Engineer: The target is aspartate/glutamate leucyltransferase from Brucella melitensis biotype 2.

Target sequence: MTHQPQQSPQFFLTAPSPCPYLEGQQERKVYTHLVGDKANEINDLLTQGGFRRSQNIAYRPACEVCRACISVRILAGEFEMTRNMRRVWSQNRDLIGRVHKAQPSTEQYALFRDYLDARHRSGGMSDMTVLDYAMMIEDTHVNTQIIEYRRRGPDSFMSAKGDGELIAVALTDVMADGLSMVYSFFSPHMQERSLGTYMILDHIERARAAGLPHVYLGYWVEGSRKMQYKIRFTPQEHLGPRGWQRFEG

Starting minibinder: QYSKFSIDDFLKFVIEIARIFGKSITPKQLEELLKEKMEKSDDGDDEDQVFNILIQLLNEILDDDRYSIQ

Predicted structure:
């Protein structure tokens, strides 16, 4: 049956709960399910409308501080690296990023556990099992991919596959107008490499090479130290009441 | 830095989502629909009920060609 229930998605609202970004604040989310044969098209529209995807759900915060959760996209075609970014880029030239289907692996999960344990030694988030990880990666109805970043192997001339140690992973949605970095994680043991910065730079280069104008970074929250790095990639746009507007940094 | 999340802010949020899907509704139109639904409810003090009604209205607007942008 080709009938969609459906012409438009249905939206839902969560109860108030503690804001994960700003301590002491409450949030609600408006959300919809990204399932079925139109999920990709809906994800394109909603991402441009300030929604973020998690598994088969797109959501947008509607909380007391909803104006502080600002959607960010980088203008890939106009982007120029700073001196520091060029240093980070050069410092990681031994890494090969390869695109894979969004399929989990035990190697990915081991890296994911290292990443989480380094950031949250106690508390509920460290409870994610291999099954929870697998669902995060493969429970999706949209055009999503994994990029695995590995050191070059000892015989890299004869093997162009980049089969060395897994250092970082990005879960990325391929959008009609860009790349959306849904989630990423990396080795906590190589902080000097600035792998978070490196992966964003790599996505900008991939978007540029594909002729795509945007790299979506999700939300930036003013006052969150964890998110302050996102505004350093200029030029970028922030979603405001009148649509996407340049952020002058 | 923070403003209180108000019914007015949520009305604007609903209008913005509707626009994503090619639907146009003014704040006054949405307020009138909200008042109509609230008159059928005895829970006038329940802020959660107001927000849930606004989401219900959003879903109705998304399925209603009267609000389609020409």
């Amino acid at each position: 049956m080709t009938h969609q229930p459906q012409q438009s998605p249905q939206f839902f609202l969560t109860a108030p709960s503690p804001c994960p970004y700003l301590e002491g604040q409450q949030e609600r989310k408006v959300y919809t399910h990204l399932v079925g044969d139109k999920a990709n098209e809906i994800n394109d529209l909603l991402t441009q409308g300030g929604f973020r995807r998690s598994q088969n759900i797109a959501y947008r915060p509607a909380c007391e501080v909803c104006r502080a959760c600002i959607s960010v996209r980088i203008l890939a075609g106009e982007f120029e690296m700073t001196r520091n970014m060029r240093r980070v880029w050069s410092q990681n030239r031994d890494l090969i990023g390869r695109v894979h289907k969004a399929q989990p692996s035990t190697e990915q999960y081991a890296l994911f556990r290292d990443y989480l344990d380094a950031r949250h030694r106690s508390g509920g988030m460290s409870d994610m099992t291999v099954l929870d990880y697998a669902m995060m990666i493969e429970d999706t109805h949209v055009n999503t991919q994994i990029i695995e970043y590995r050191r070059r192997g000892p015989d890299s001339f004869m093997s162009a596959k980049g089969d060395g140690e897994l250092i970082a992973v990005a879960l990325t949605d391929v959008m009609a107008d860009g790349l959306s970095m849904v989630y990423s994680f990396f080795s906590p043991h190589m902080q000097e490499r600035s792998l978070g910065t490196y992966m964003i730079l790599d996505h900008i280069e991939r978007a540029r090479a594909a002729g795509l104008p945007h790299v979506y970074l999700g939300y930036w929250v003013e006052g969150s130290r964890k998110m302050q790095y996102k505004i350093r990639f200029t030029p970028q746009e922030h979603l405001g009441p009148r649509g996407w507007q340049r952020f002058e940094g | 830095q923070y403003s209180k999340f108000s019914i007015d802010d949520f009305l604007k949020f609903v209008i913005e989502i509707a626009r994503i899907f090619g639907k146009s509704i003014t704040p006054k139109q949405l307020e009138e629909l909200l008042k109509e639904k609230m008159e059928k409810s005895d829970d006038g003090d329940d802020e959660d009920q107001v927000f849930n009604i606004l989401i219900q209205l959003l879903n109705e607007i998304l399925d209603d060609d009267r609000y389609s942008i020409q």

Analyst: Every structure and change in binding described here is predicted, not measured.

Engineer: With the starting binder as template, what does F13M/I20A do? Its Phe13 rests against target Val30, Arg60, Pro61 and Ala62, and its Ile20 against target Leu45 and Gly49.

Analyst: The pair is predicted to be harmless, but without a gain the template stays. Met13 keeps target Val30 and Ala62, while Ala20 only grazes Leu45, so neither original side chain seems essential.

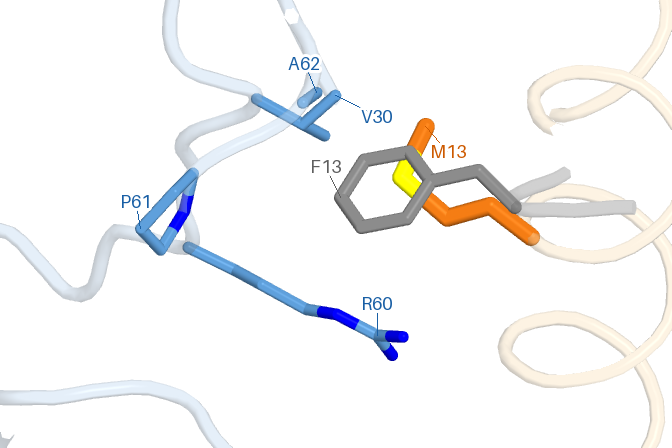
F13M by target Val30, Arg60, Pro61 and Ala62, with the old side chain gray, the new orange and target residues blue. Only one of the repeated predictions is pictured each time, with dashes for its possible hydrogen bonds; a bond that most other predictions lack is treated as absent in the text.

Engineer: And D48Y/I55Q? Asp48 forms a salt bridge with target Arg28, and Ile55 contacts target Phe12, Leu13 and Val30.

Analyst: This candidate underperforms severely in silico and cannot be placed reliably on the target. Losing a charge pair, making a hydrophobic contact polar, or both could be responsible.

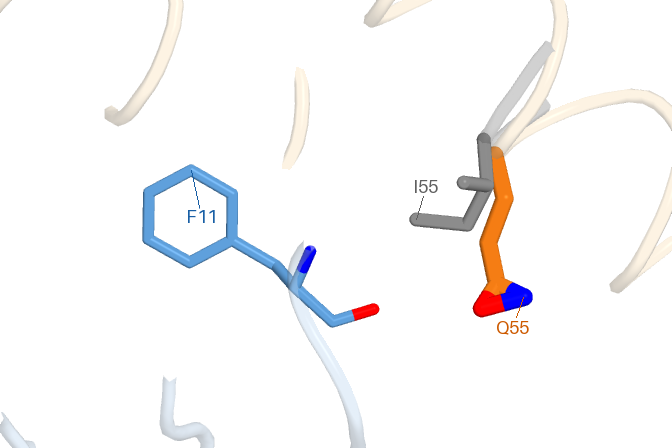
I55Q near target Phe11, with the old binder overlaid on the new pose.

Engineer: What about Y2M/F51H? Binder Tyr2 brushes target Gln25, and binder Phe51 meets target Leu13 and Arg28.

Analyst: It ties in silico and is set aside. Met2 reaches target Val65 while His51 loosens the old contacts, so the effects may cancel.

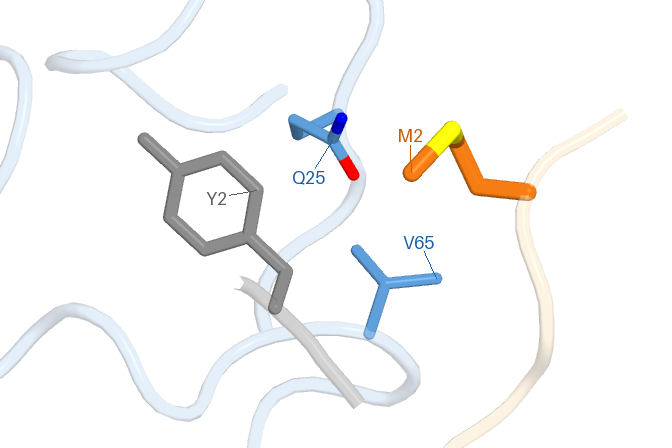
Y2M with target Gln25 and Val65, the old binder overlaid on the new pose.

Engineer: How does D9R/D63N fare? Asp9 has no stable partner, and Asp63 grazes target Ser8.

Analyst: It outperforms in silico and becomes the template. Arg9 hydrogen-bonds to the backbone of target Glu64, Val65 and Cys66, despite lying against positive Arg67. Asn63 only skims the target, so Arg9 is the likelier contributor, though it is not isolated.

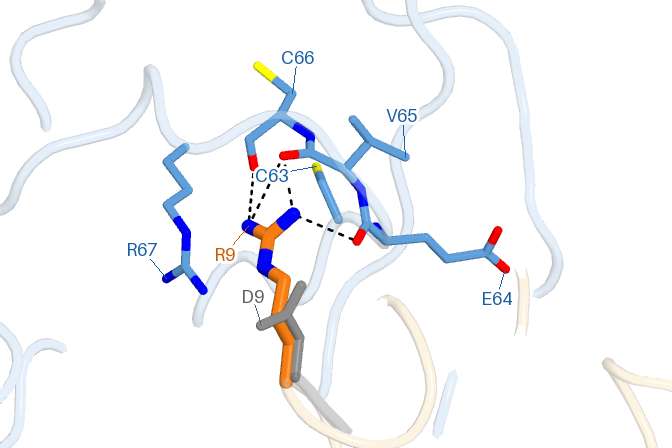
D9R beside the target loop from Cys63 to Arg67.

Engineer: And F5E/F13I/F51L/S68K? Binder Phe13 now contacts target Val30, Arg60 and Ala62, and binder Phe51 meets target Glu64. Phe5 and Ser68 lack steady partners.

Analyst: The set is predicted to be helpful and is carried forward. Ile13 keeps target Arg60 and Ala62, Leu51 meets target Leu13 and Arg28, Glu5 brushes target Val65, and Lys68 stays free. Smaller hydrophobic side chains may fit better, but no single substitution can take the credit.

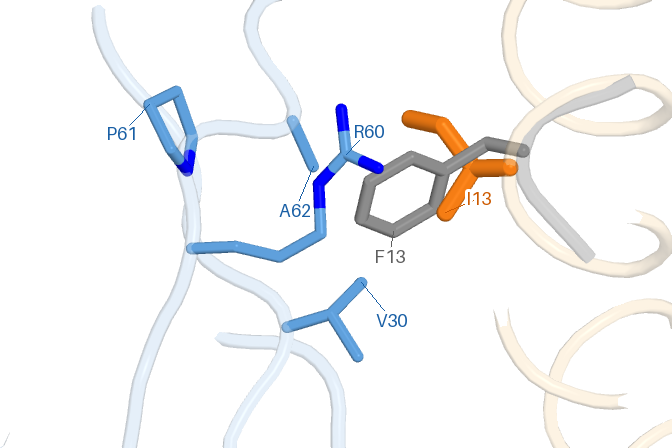
F13I among target Val30, Arg60, Pro61 and Ala62.

Engineer: What of E47Y/D48Y/L58V/N59F? Glu47 sits near like-charged target Glu64, and Asp48 pairs with target Arg28. Leu58 touches target Phe11, while Asn59 hydrogen-bonds to that residue's backbone and contacts target Gln10.

Analyst: By the model, it is far less likely to bind. The pose changes, with Tyr47 and Tyr48 bonding to the backbone of target Ala62 and Glu64, respectively. Val58 retains its partner, but the salt bridge and Asn59's hydrogen bond disappear, plausibly costing the binder its orientation.

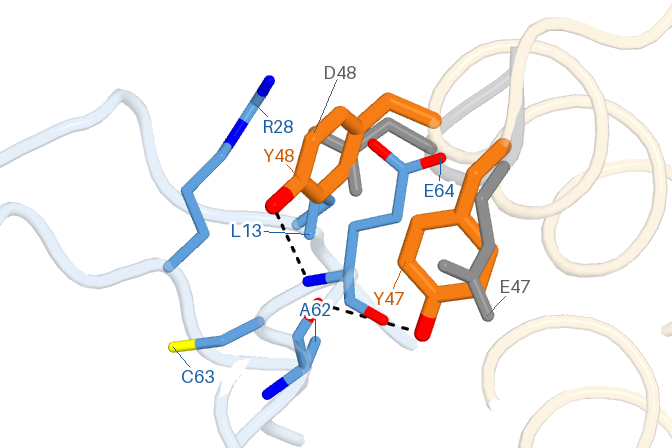
E47Y/D48Y with target Leu13, Arg28, Ala62 and Glu64, the old binder overlaid on the new pose.

Engineer: And F10I/N52Q? Phe10 lies against target Leu13 and Ala62, and Asn52 grazes that leucine.

Analyst: Predicted binding is about unchanged, so the template stands. Ile10 loosens both contacts, while Gln52 hydrogen-bonds to target Leu13's backbone, perhaps compensating.

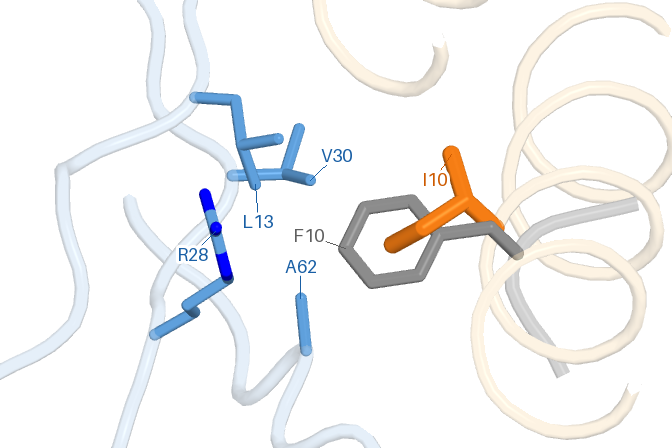
F10I near target Leu13, Arg28, Val30 and Ala62.

Engineer: What about P27F/K40R, in the binder's second helix? Neither original residue steadily touches the target.

Analyst: They are predicted to be harmless and are not kept. The replacements also stay off the interface, which probably explains it.

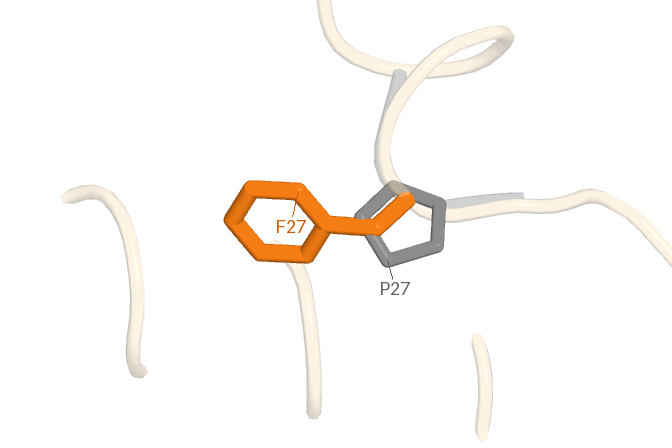
P27F, with no target residue close enough to draw.

Engineer: And K12E/E47T? Lys12 has no regular partner, and Glu47 remains near target Glu64.

Analyst: This candidate slightly outperforms in silico and becomes the template. Glu12 forms a salt bridge with target Arg67, and Thr47 removes a negative charge beside target Glu64. Either electrostatic change could supply the small gain.

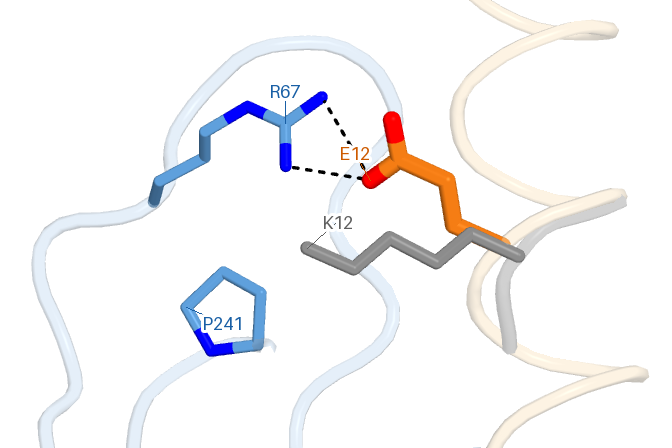
K12E with target Arg67 and Pro241.

Engineer: How about M38L/N52Q? Met38 makes no lasting contact, and Asn52 skims target Leu13.

Analyst: It matches the template in silico without replacing it. Leu38 stays uninvolved, and Gln52's fuller contact with target Leu13 apparently adds little.

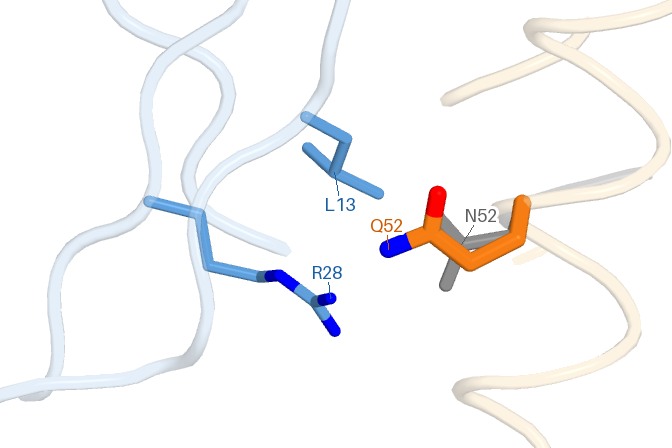
N52Q beside target Leu13 and Arg28.

Engineer: And K23F/N52Q? Lys23, in a binder loop, lacks a steady partner, and Asn52 again skims target Leu13.

Analyst: By the model, it is about as likely to bind, so nothing is kept. Gln52 again meets target Leu13, and Phe23 merely brushes target Ser8, probably burying little surface.

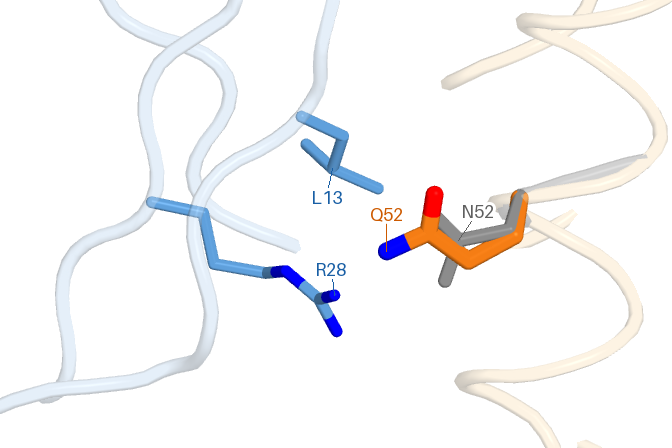
N52Q with target Leu13 and Arg28.

Engineer: What does S6H/L51N/I55M/L62S do? Ser6 hydrogen-bonds to target Glu64, which Leu51 also touches. Ile55 spans target Phe11 to Leu13. Leu62 contacts target Ser8 and Phe11, its backbone bonding to the serine.

Analyst: It is predicted to be harmful. Met55 keeps its neighbors and Asn51 meets target Leu13, but His6 lacks the hydrogen bond and Ser62 only grazes target Ser8. Binder Asp48 also loses its salt bridge. Making two leucines polar may contribute, though the causes cannot be separated.

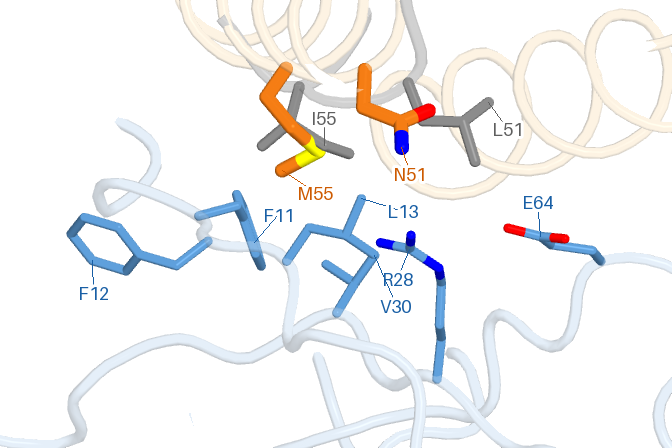
L51N/I55M near target Phe11, Phe12, Leu13, Arg28 and Glu64.

Engineer: And S6Y/I13R? Ser6 bonds to target Glu64, and Ile13 rests against target Arg60 and Ala62.

Analyst: The pair is predicted to be harmless, leaving the template unchanged. Tyr6 and Arg13 bond to the backbone of target Ala62 and Pro61, respectively. Repulsion from target Arg60 and the loss of binder Glu12's salt bridge may offset that.

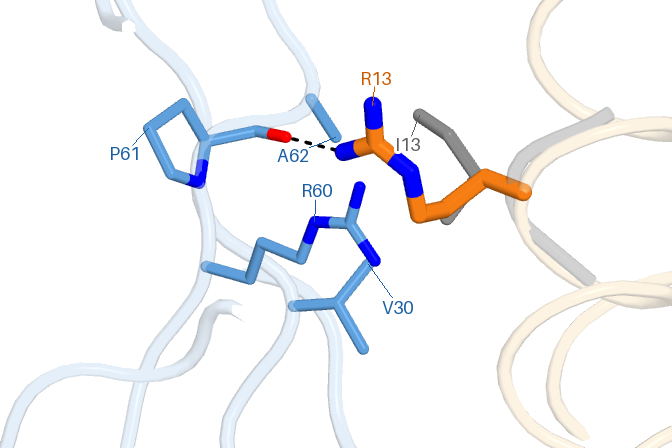
I13R among target Val30, Arg60, Pro61 and Ala62.

Engineer: What about F10Q/L62Y? Phe10 contacts target Leu13 and Ala62, and Leu62 contacts target Ser8 and Phe11.

Analyst: This candidate underperforms in silico. Gln10 and Tyr62 bond to the backbone of target Ala62 and Pro9, respectively. Tyr62 still touches target Phe11, but binder Ile55 no longer does, and binder Phe21 leaves target Pro9. The new bonds seem not to repay the disturbed hydrophobic packing.

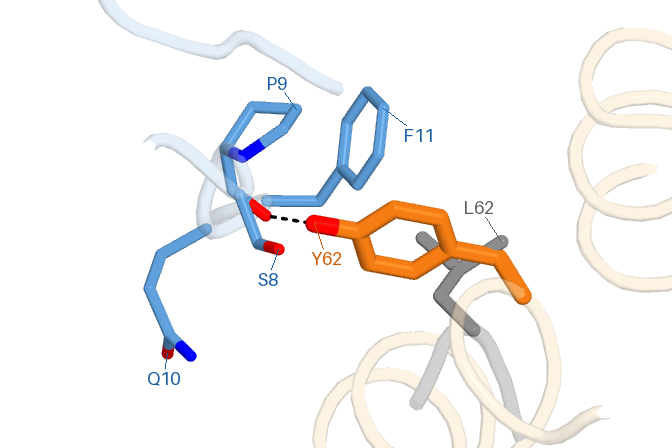
L62Y along target Ser8 to Phe11.

Engineer: And E16Q/N52A? Glu16 forms a salt bridge with target Arg60, and Asn52 lightly touches target Leu13.

Analyst: It draws level in silico and is not adopted. Ala52 loses contact, but Gln16 hydrogen-bonds to target Arg60, suggesting that a neutral partner suffices.

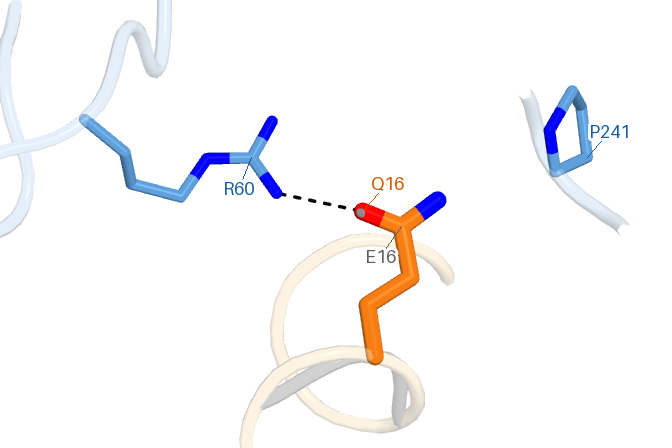
E16Q with target Arg60 and Pro241.

Engineer: How does R9F/E12Y fare? Arg9 lies near target Arg60 and Arg67, and Glu12 pairs with the latter.

Analyst: It is predicted to be harmless, and the template holds. Phe9 covers target Ala62 and Arg67, while Tyr12 meets target Pro241 and bonds to Gly240's backbone. These contacts and reduced repulsion may balance the salt bridges lost at binder positions 12 and 16.

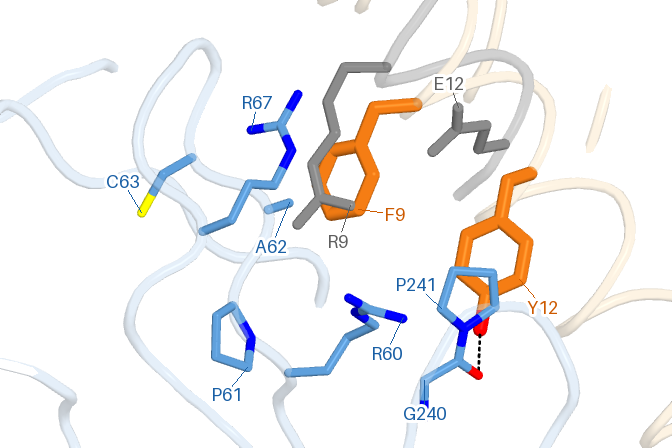
R9F/E12Y with target Arg60, Ala62, Arg67, Gly240 and Pro241.

Engineer: And I13M/L62S? Ile13 touches target Arg60 and Ala62, and Leu62 touches target Ser8 and Phe11.

Analyst: It is less likely to bind, by the model. Met13 contacts target Val30 and Ala62, while Ser62 loses target Phe11 and the backbone bond to Ser8. Methionine was tolerated at 13 in an earlier template, so L62S is the likelier cause.

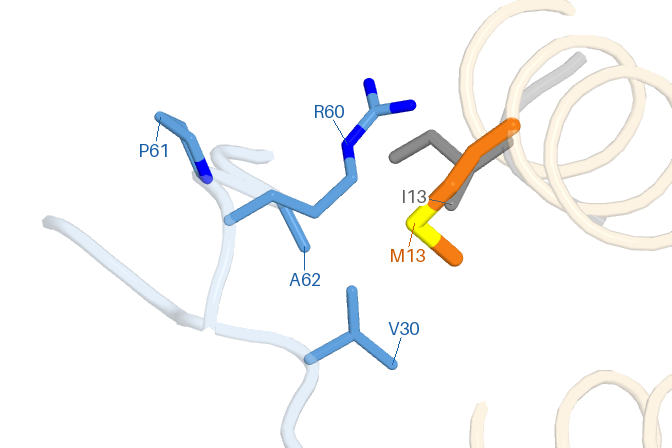
I13M beside target Val30, Arg60, Pro61 and Ala62.

Engineer: Which design is best overall?

Analyst: The template carrying F5E/D9R/K12E/F13I/E47T/F51L/D63N/S68K, which far outperforms the start in silico: QYSKESIDRFLEIVIEIARIFGKSITPKQLEELLKEKMEKSDDGDDTDQVLNILIQLLNEILNDDRYKIQ

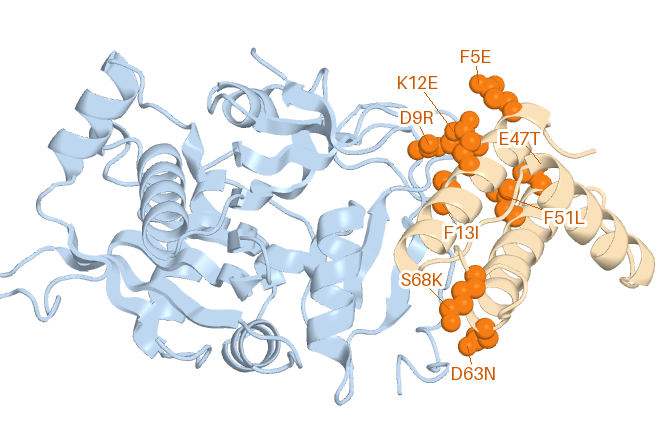
The final complex, with the target pale blue, the binder pale orange and substituted side chains as orange spheres.

Engineer: What does this target want from a binder?

Analyst: The predictions favor a hydrophobic face on the first and third helices. Binder Phe10, Ile13, Ile17, Ile20, Phe21, Ile55, Leu58 and Leu62 cover target Phe11, Leu13, Val30, Leu45, Leu46 and Ala62, although Ile17 and Phe21 are never varied.

Around that face, they favor binder Asp48 opposite target Arg28, Asn59 bonding to the target backbone, and glutamate or glutamine at 16. The improved candidates also place arginine at 9, an acid at 12 and a neutral residue at 47, though aromatics at 9 and 12 together do about as well. Binder positions 13 and 52 tolerate variety.

The predictions argue against tyrosine at 48, or giving up Ile55 or Leu62. Every such candidate underperforms, always alongside other substitutions, and extra hydrogen bonds do not rescue those that gain them.